Client: How does a nanobody grip a site where greasy aromatic and aliphatic side chains lie among charged ones, many of them arginines? The target is holo-[acyl-carrier-protein] synthase from a Verrucomicrobiales bacterium.

Target sequence: MIVGTGLDIIDVERVRAIHQRWGDRFLSRFLGDAEKAYFCAAADPAPGIAARFAAKEAVSKALGTGIGGRVGWHDIEIANEPSGRPNVTLQAGALEVLQELGGRQVLISLSHSQGQAAAMAVIEG

Starting nanobody: QVQLVESGGGLVQPGGRLRLSCAASGFTSDIFAMQWYRQSPGTERELVAAINLDTPYIDYGDSVKGRFTISRDNAKTTVYLEMNSLKPEDTATYYCSAYSLVREYWGRGTQVTVSS

A model of the two together, with the target as the first chain:
Amino acid sequence: MIVGTGLDIIDVERVRAIHQRWGDRFLSRFLGDAEKAYFCAAADPAPGIAARFAAKEAVSKALGTGIGGRVGWHDIEIANEPSGRPNVTLQAGALEVLQELGGRQVLISLSHSQGQAAAMAVIEG
Amino acid sequence: QVQLVESGGGLVQPGGRLRLSCAASGFTSDIFAMQWYRQSPGTERELVAAINLDTPYIDYGDSVKGRFTISRDNAKTTVYLEMNSLKPEDTATYYCSAYSLVREYWGRGTQVTVSS
């Protein structure tokens, strides 16, 4: 049973410009250390960074809260399986909200198109 | 949604001084950087000063270095621009901007005119 859905789209070039200007000072506001480390070897990290931002927004929408009081950016961790498939780990307020919804897991899908990054989140209960 | 309101602009003689303020309101918890830009008619918008709200990092445009100082209040919701030794070339509309993660917000601007 689906108990929540969320979608977000973001401009990759906007993310690229901010990351070029501010670096880690920007990334640390919404990515944890493990998430930042994922991009260290990337020749062009901006699409992946944008996708992670969109994914956390999409997850927060699927939870019904948005990012803010109950659910923070660091409550949601995005990682890649060896296959390349992204997965989501929730903690703290985000995990609490998931449990209140009767959710069992969060599934996400990421895509890039024409300078945009998009993410979809589905909560399965 | 962040609102930025500039104040402190006006008319001043060469060699004078002004203090600009930019107050941020609304959802400010994700703001990590604030900046001053300026623009004269027919020119590109120019960085004047930038401040990171989480670290001591500050950057100045070459044309104002040594004359202007950017600072912030303890709550990190207001930034200031102290402008000293003002020149006619400093005449411009001064805009405050803020980065709230991937979103950039702009104020309406405040006019600074340096003239005899």

Consultant: It must cover the hydrophobic surface without stranding those charges. All structures and binding changes here are predictions, not measurements. Numbering runs sequentially along each chain, substitutions are always in the binder, and each variant is compared with the baseline, the best design so far.

Client: What does p.Pro56Gly do in CDR2?

Consultant: It is predicted to diminish binding sharply, leaving no reliable docked arrangement. Pro56 has no lasting target contact, so contacts don't explain this. Glycine may loosen a loop that proline stiffens.

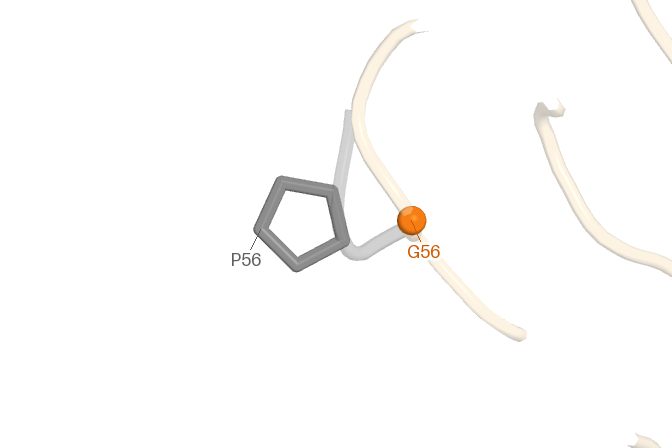
The p.Pro56Gly variant is overlaid on the earlier pose, old side chain gray and new orange, with no target residue (blue in close-ups) near enough to draw. The close-ups each come from a single predicted structure, whose polar contacts are dashed; the text follows the consensus of the predictions, so the two can differ.

Client: And p.Asn52Leu + p.Glu104Asp?

Consultant: The pair is predicted to boost binding and becomes the baseline. Leu52 in CDR2 lies against target Trp22 and Arg25, as asparagine does, but offers a greasier surface. In CDR3, Asp104 forms a salt bridge with target Arg14, where glutamate has no steady partner. Binder Ser29 also gains contact with target Ile67, while Asp30 loses its hydrogen bond to target Trp73. This variant cannot apportion the credit.

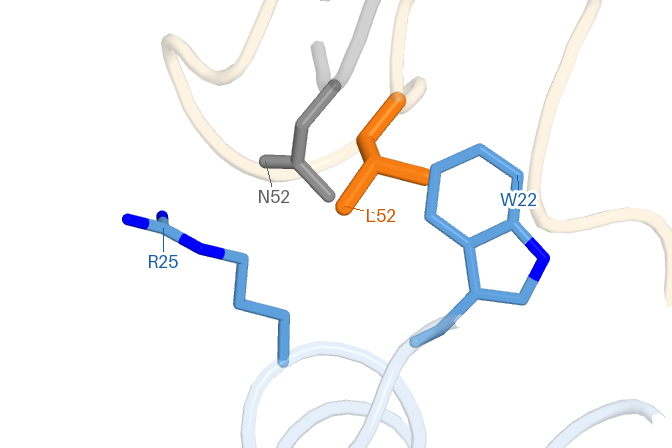
The p.Asn52Leu substitution is shown with target Trp22 and Arg25.

Client: What about p.Val102Arg in CDR3?

Consultant: A boost in binding is predicted, so Arg102 stays. In the baseline, valine only grazes target Arg14. Arginine forms a salt bridge with target Asp8 and hydrogen-bonds to the backbone of target Ile9, so its length and charge probably bring new partners within reach.

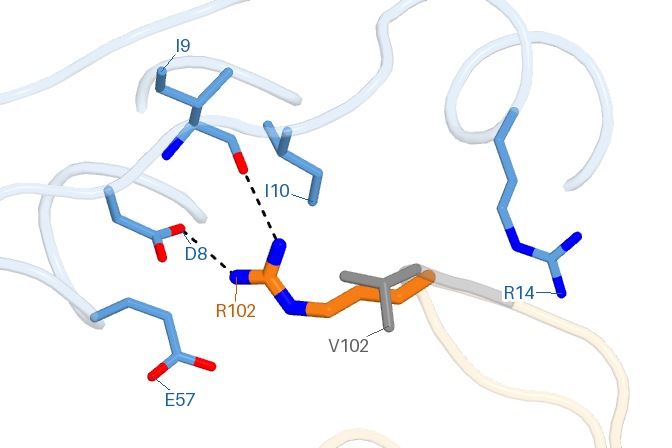
Target Asp8, Ile9, Ile10, Arg14 and Glu57 surround p.Val102Arg.

Client: How does p.Ser100Thr fare in the same loop?

Consultant: It is predicted to diminish binding, so serine remains. Both residues hydrogen-bond to target Arg14 through their backbone, but binder Ser29 loses target Ile67 and Trp73, and binder Leu101 loses target Ile10. The extra methyl may nudge the loops out of place.

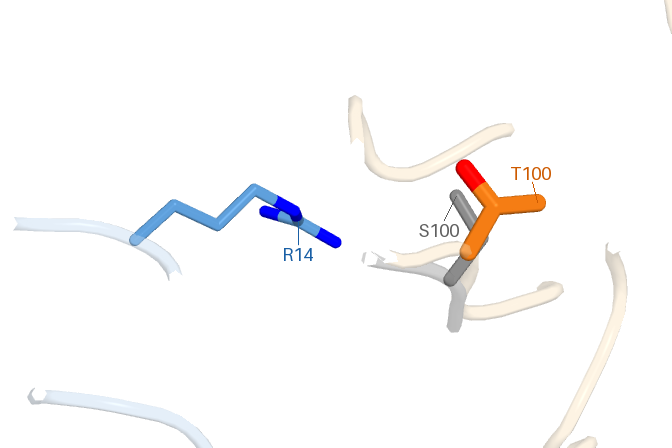
The p.Ser100Thr substitution appears beside target Arg14.

Client: And its neighbor, p.Tyr99Glu?

Consultant: This one is predicted to boost binding and joins the baseline. Tyrosine rests on target Ile18, whereas glutamate makes a salt bridge with target Arg21 and a hydrogen bond with Trp22. At this edge of the hydrophobic patch, polar pairing seems worth more than the ring.

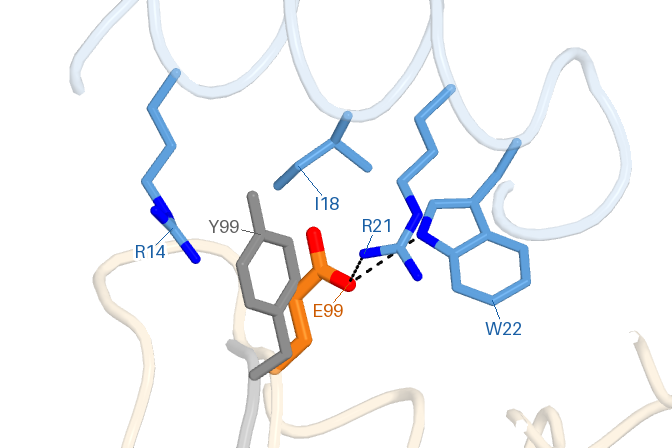
Target Arg14, Ile18, Arg21 and Trp22 are drawn around p.Tyr99Glu.

Client: What happens with p.Leu101Val?

Consultant: Predicted binding is essentially unchanged, and leucine stays. This CDR3 position sits among target Phe26, Phe30 and Phe53. Valine keeps those contacts and the backbone bond to target Arg14, though it loses Ile10. A shorter hydrophobic side chain apparently suffices.

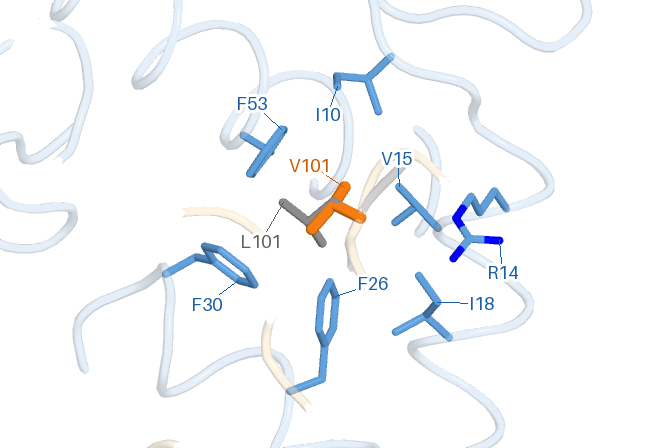
The p.Leu101Val substitution is shown with target Ile10, Phe26, Phe30 and Phe53.

Client: Suppose it comes as p.Leu52Asn + p.Pro56Gly + p.Leu101Val?

Consultant: That combination is predicted to diminish binding and is dropped. Asn52 keeps target Trp22 but loses Arg25, Gly56 has no steady contact, and Val101 keeps target Ile10 while losing Phe30. Since valine alone is neutral, the CDR2 substitutions are the likelier cause.

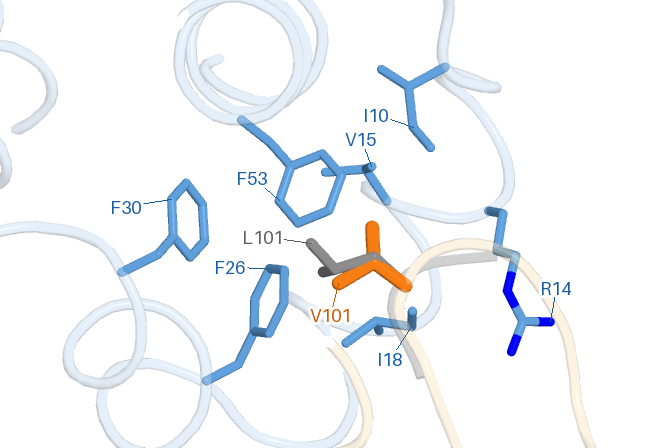
Target Ile10, Phe26, Phe30 and Phe53 flank p.Leu101Val in this variant.

Client: What does p.Ser100Thr do now that Glu99 is present?

Consultant: It is predicted to diminish binding greatly, so the baseline holds. The backbone bond to target Arg14 survives, but binder Ser29 again loses target Ile67 and Trp73. Binder Arg102 also comes near the like charge of target Lys61, although that happens in the neutral valine variant too.

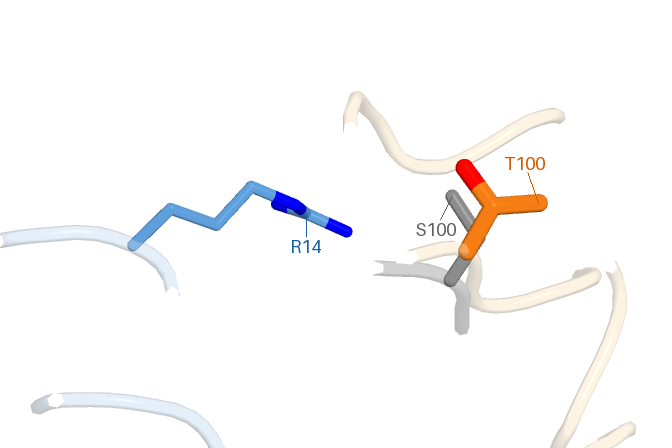
The p.Ser100Thr substitution is drawn with target Arg14.

Client: How about p.Phe32Leu + p.Thr55Asp + p.Leu101Val?

Consultant: Together they are predicted to boost binding, and all are carried forward. Leu32 in CDR1 keeps target Ile18, Phe26 and Phe30, trading Trp22 for Arg29. In CDR2, Asp55 turns threonine's glancing touch on target Arg25 into a salt bridge. Val101 retains target Ile10, Phe30 and Phe53 but loses Phe26. Given valine's earlier neutrality, the gain probably comes from Leu32, Asp55 or both.

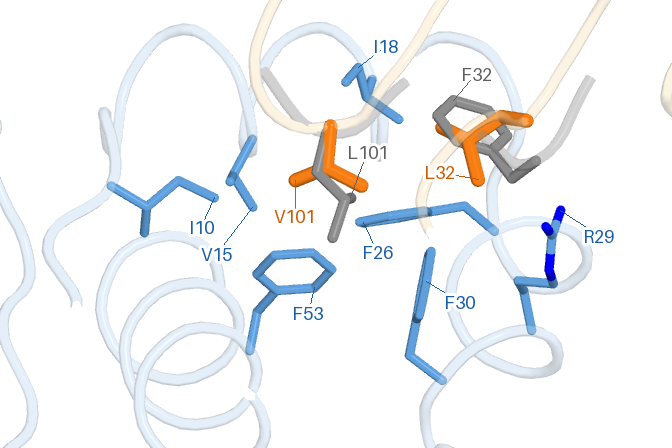
The p.Phe32Leu and p.Leu101Val substitutions appear with target Ile10, Ile18, Phe26, Arg29, Phe30 and Phe53.

Client: And p.Leu52Asn by itself?

Consultant: The reversion is predicted to diminish binding, so Leu52 stays. Either residue touches target Trp22 and Arg25, which suggests that the kind of surface matters. Leucine probably suits an indole ring and arginine's aliphatic stem better than a polar amide does.

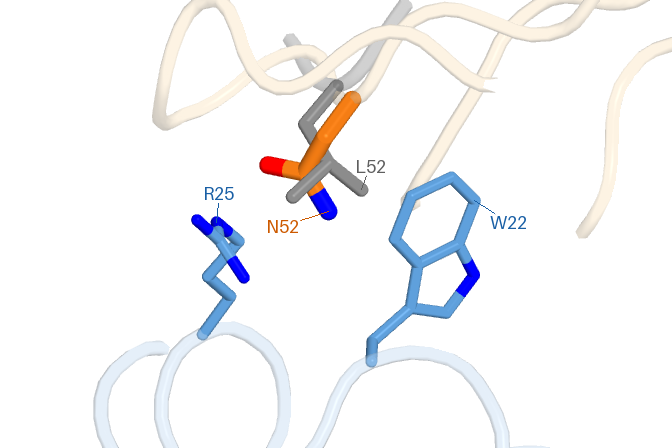
Target Trp22 and Arg25 are shown beside p.Leu52Asn.

Client: What comes of p.Ser29Ala + p.Asp104Leu?

Consultant: Diminished binding is predicted, and neither is kept. Ala29 in CDR1 preserves serine's backbone bonds to target Arg29 and Trp73 and its contact with Ile67. Leu104 merely brushes target Arg14, which binder Glu99 now pairs with. Losing aspartate's salt bridge is the plausible cost, but the pair doesn't isolate it.

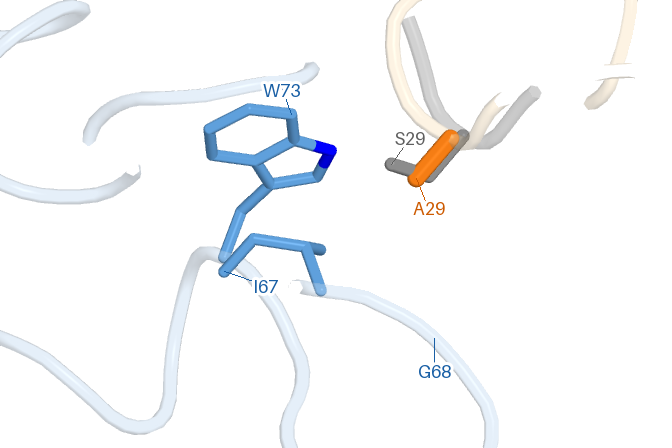
The p.Ser29Ala substitution is shown with target Ile67, Gly68 and Trp73.

Client: And p.Ser29Lys + p.Ser100Tyr + p.Val101Phe?

Consultant: These are predicted to diminish binding severely and are set aside. Lys29 loses target Ile67 and Trp73, while Tyr100 keeps the backbone bond to target Arg14. Phe101 adds target Phe26, Arg29 and Trp73 but loses Ile10, and binder Arg102 loses its backbone bond to target Arg14. The added bulk may distort the fit, with no single substitution clearly responsible.

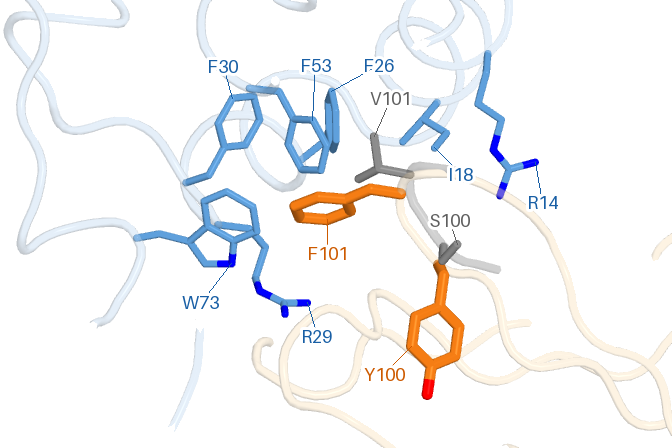
Target Arg14, Phe26, Phe30, Phe53 and Trp73 are drawn around p.Ser100Tyr and p.Val101Phe.

Client: What about p.Ser29Leu alone?

Consultant: It is predicted to diminish binding, so serine stays. Leucine touches target Ile67 and Gly68 but gives up the backbone bond to Trp73. Lysine loses that bond too and alanine keeps it, suggesting that a small residue lets the backbone approach.

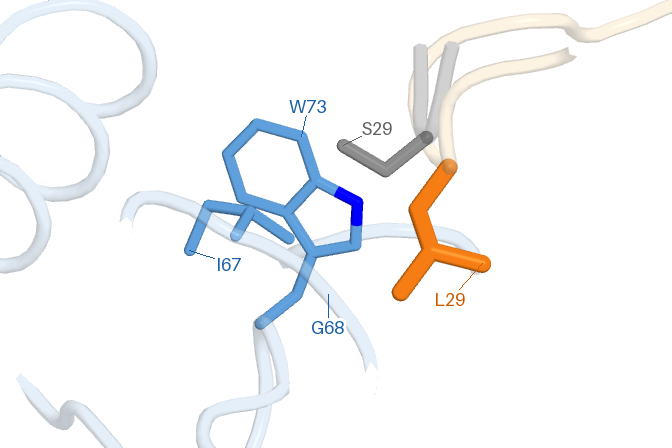
Target Ile67, Gly68 and Trp73 accompany p.Ser29Leu.

Client: How does p.Asp104Tyr compare?

Consultant: It is predicted to diminish binding steeply, and aspartate is retained. Tyrosine lies against target Arg14 but cannot form the salt bridge. Binder Arg103 loses its backbone bond to that arginine, and Val101 loses target Ile10. Binder Glu99 again pairs with target Arg14, apparently without compensating.

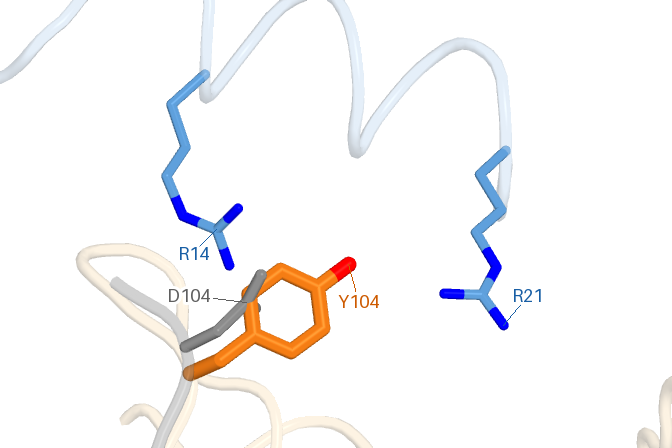
The p.Asp104Tyr substitution is shown with target Arg14 and Arg21.

Client: And p.Asp30Gly in CDR1?

Consultant: Glycine is predicted to diminish binding and is not adopted. Aspartate's contact with target Phe53 disappears, along with binder Ser29's backbone bond to target Trp73. Lost packing or a floppier loop could account for it.

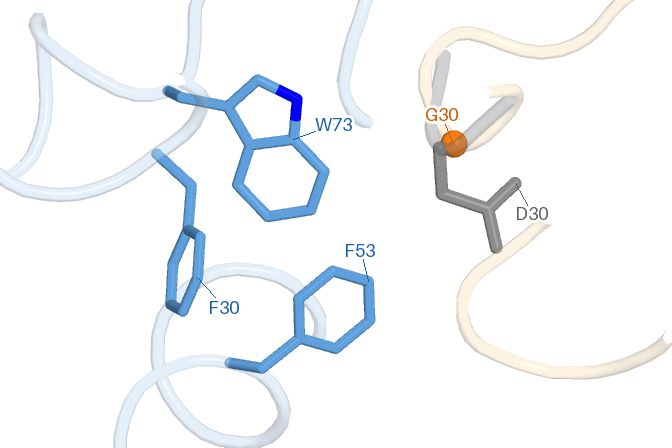
Target Phe30, Phe53 and Trp73 are drawn near p.Asp30Gly.

Client: What does p.Ile31Leu do next door?

Consultant: It is predicted to leave binding about level, so isoleucine remains. Both residues bond to target Arg29 through the backbone, which probably makes this side-chain swap unimportant.

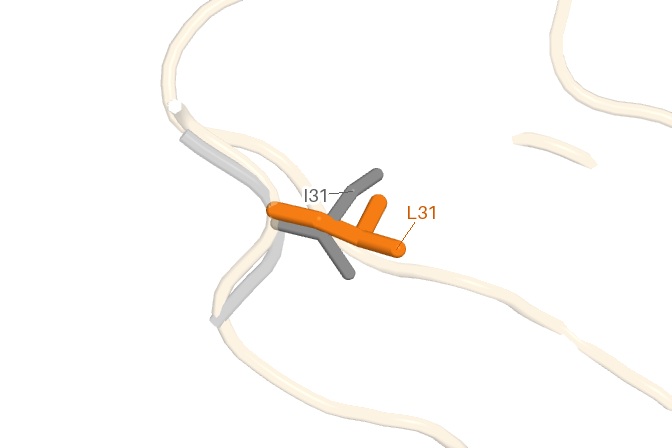
The p.Ile31Leu substitution is shown with no target residue close enough to draw.

Client: And p.Ile31Leu + p.Leu32Ser + p.Ser100Trp?

Consultant: The set is predicted to diminish binding heavily and is rejected. Leu31 now scarcely reaches target Arg29. Ser32 bonds to that arginine through its backbone but abandons the packing on target Ile18, Phe26 and Phe30. Trp100 keeps the backbone bond to target Arg14, while binder Ser29 loses target Ile67 and Trp73. Since p.Ile31Leu alone is neutral, lost hydrophobic cover at 32 and bulk at 100 are the suspects.

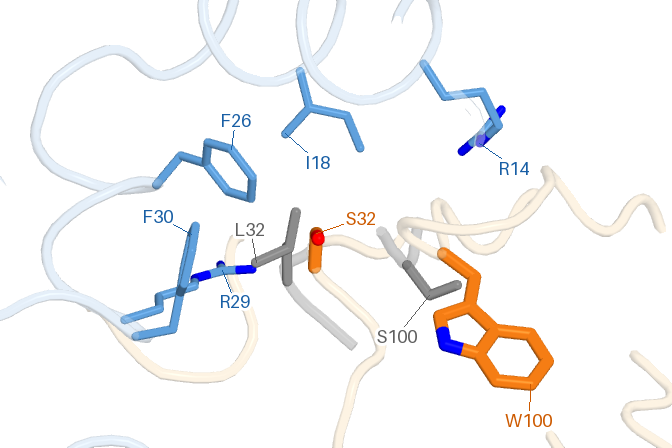
The p.Leu32Ser and p.Ser100Trp substitutions appear with target Arg14, Ile18, Phe26, Arg29 and Phe30.

Client: Which design is best overall?

Consultant: The one carrying p.Phe32Leu + p.Asn52Leu + p.Thr55Asp + p.Tyr99Glu + p.Leu101Val + p.Val102Arg + p.Glu104Asp. It has a confidently modelled interface and is predicted to bind far better than the start.

Its sequence: QVQLVESGGGLVQPGGRLRLSCAASGFTSDILAMQWYRQSPGTERELVAAILLDDPYIDYGDSVKGRFTISRDNAKTTVYLEMNSLKPEDTATYYCSAESVRRDYWGRGTQVTVSS

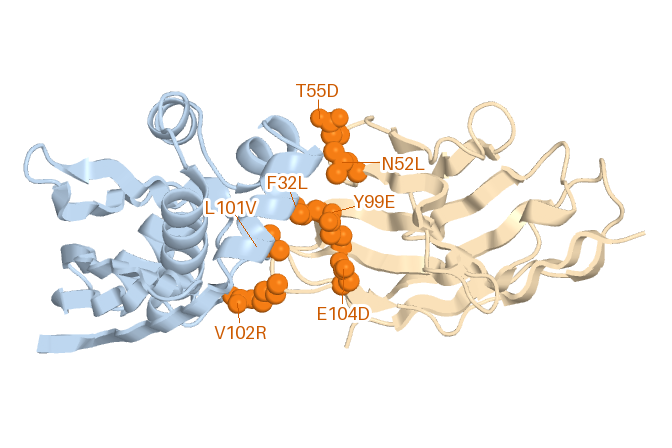
The final complex shows the target in pale blue, the binder in pale orange and side chains that differ from the start as orange spheres.

Client: So what does this target want from a binder?

Consultant: The predictions favor a hydrophobic center ringed by matched charges. Aliphatic residues at binder 32 and 101 cover target Ile10, Ile18, Phe26, Phe30 and Phe53, while Leu52 and Tyr57 lie on target Trp22 and Arg25. Binder Asp54, Asp55, Glu99 and Asp104 pair with target Arg29, Arg25, Arg21 and Arg14 respectively, though Asp54 is never varied and Asp55 never isolated. Binder Arg102 reaches target Asp8 and Glu57 despite nearby Lys61.

They also favor small residues at binder 29 and 100, where backbone hydrogen bonds meet the target. They argue against enlarging either serine, glycine at 30 or 56, asparagine at 52, and an uncharged residue at 104.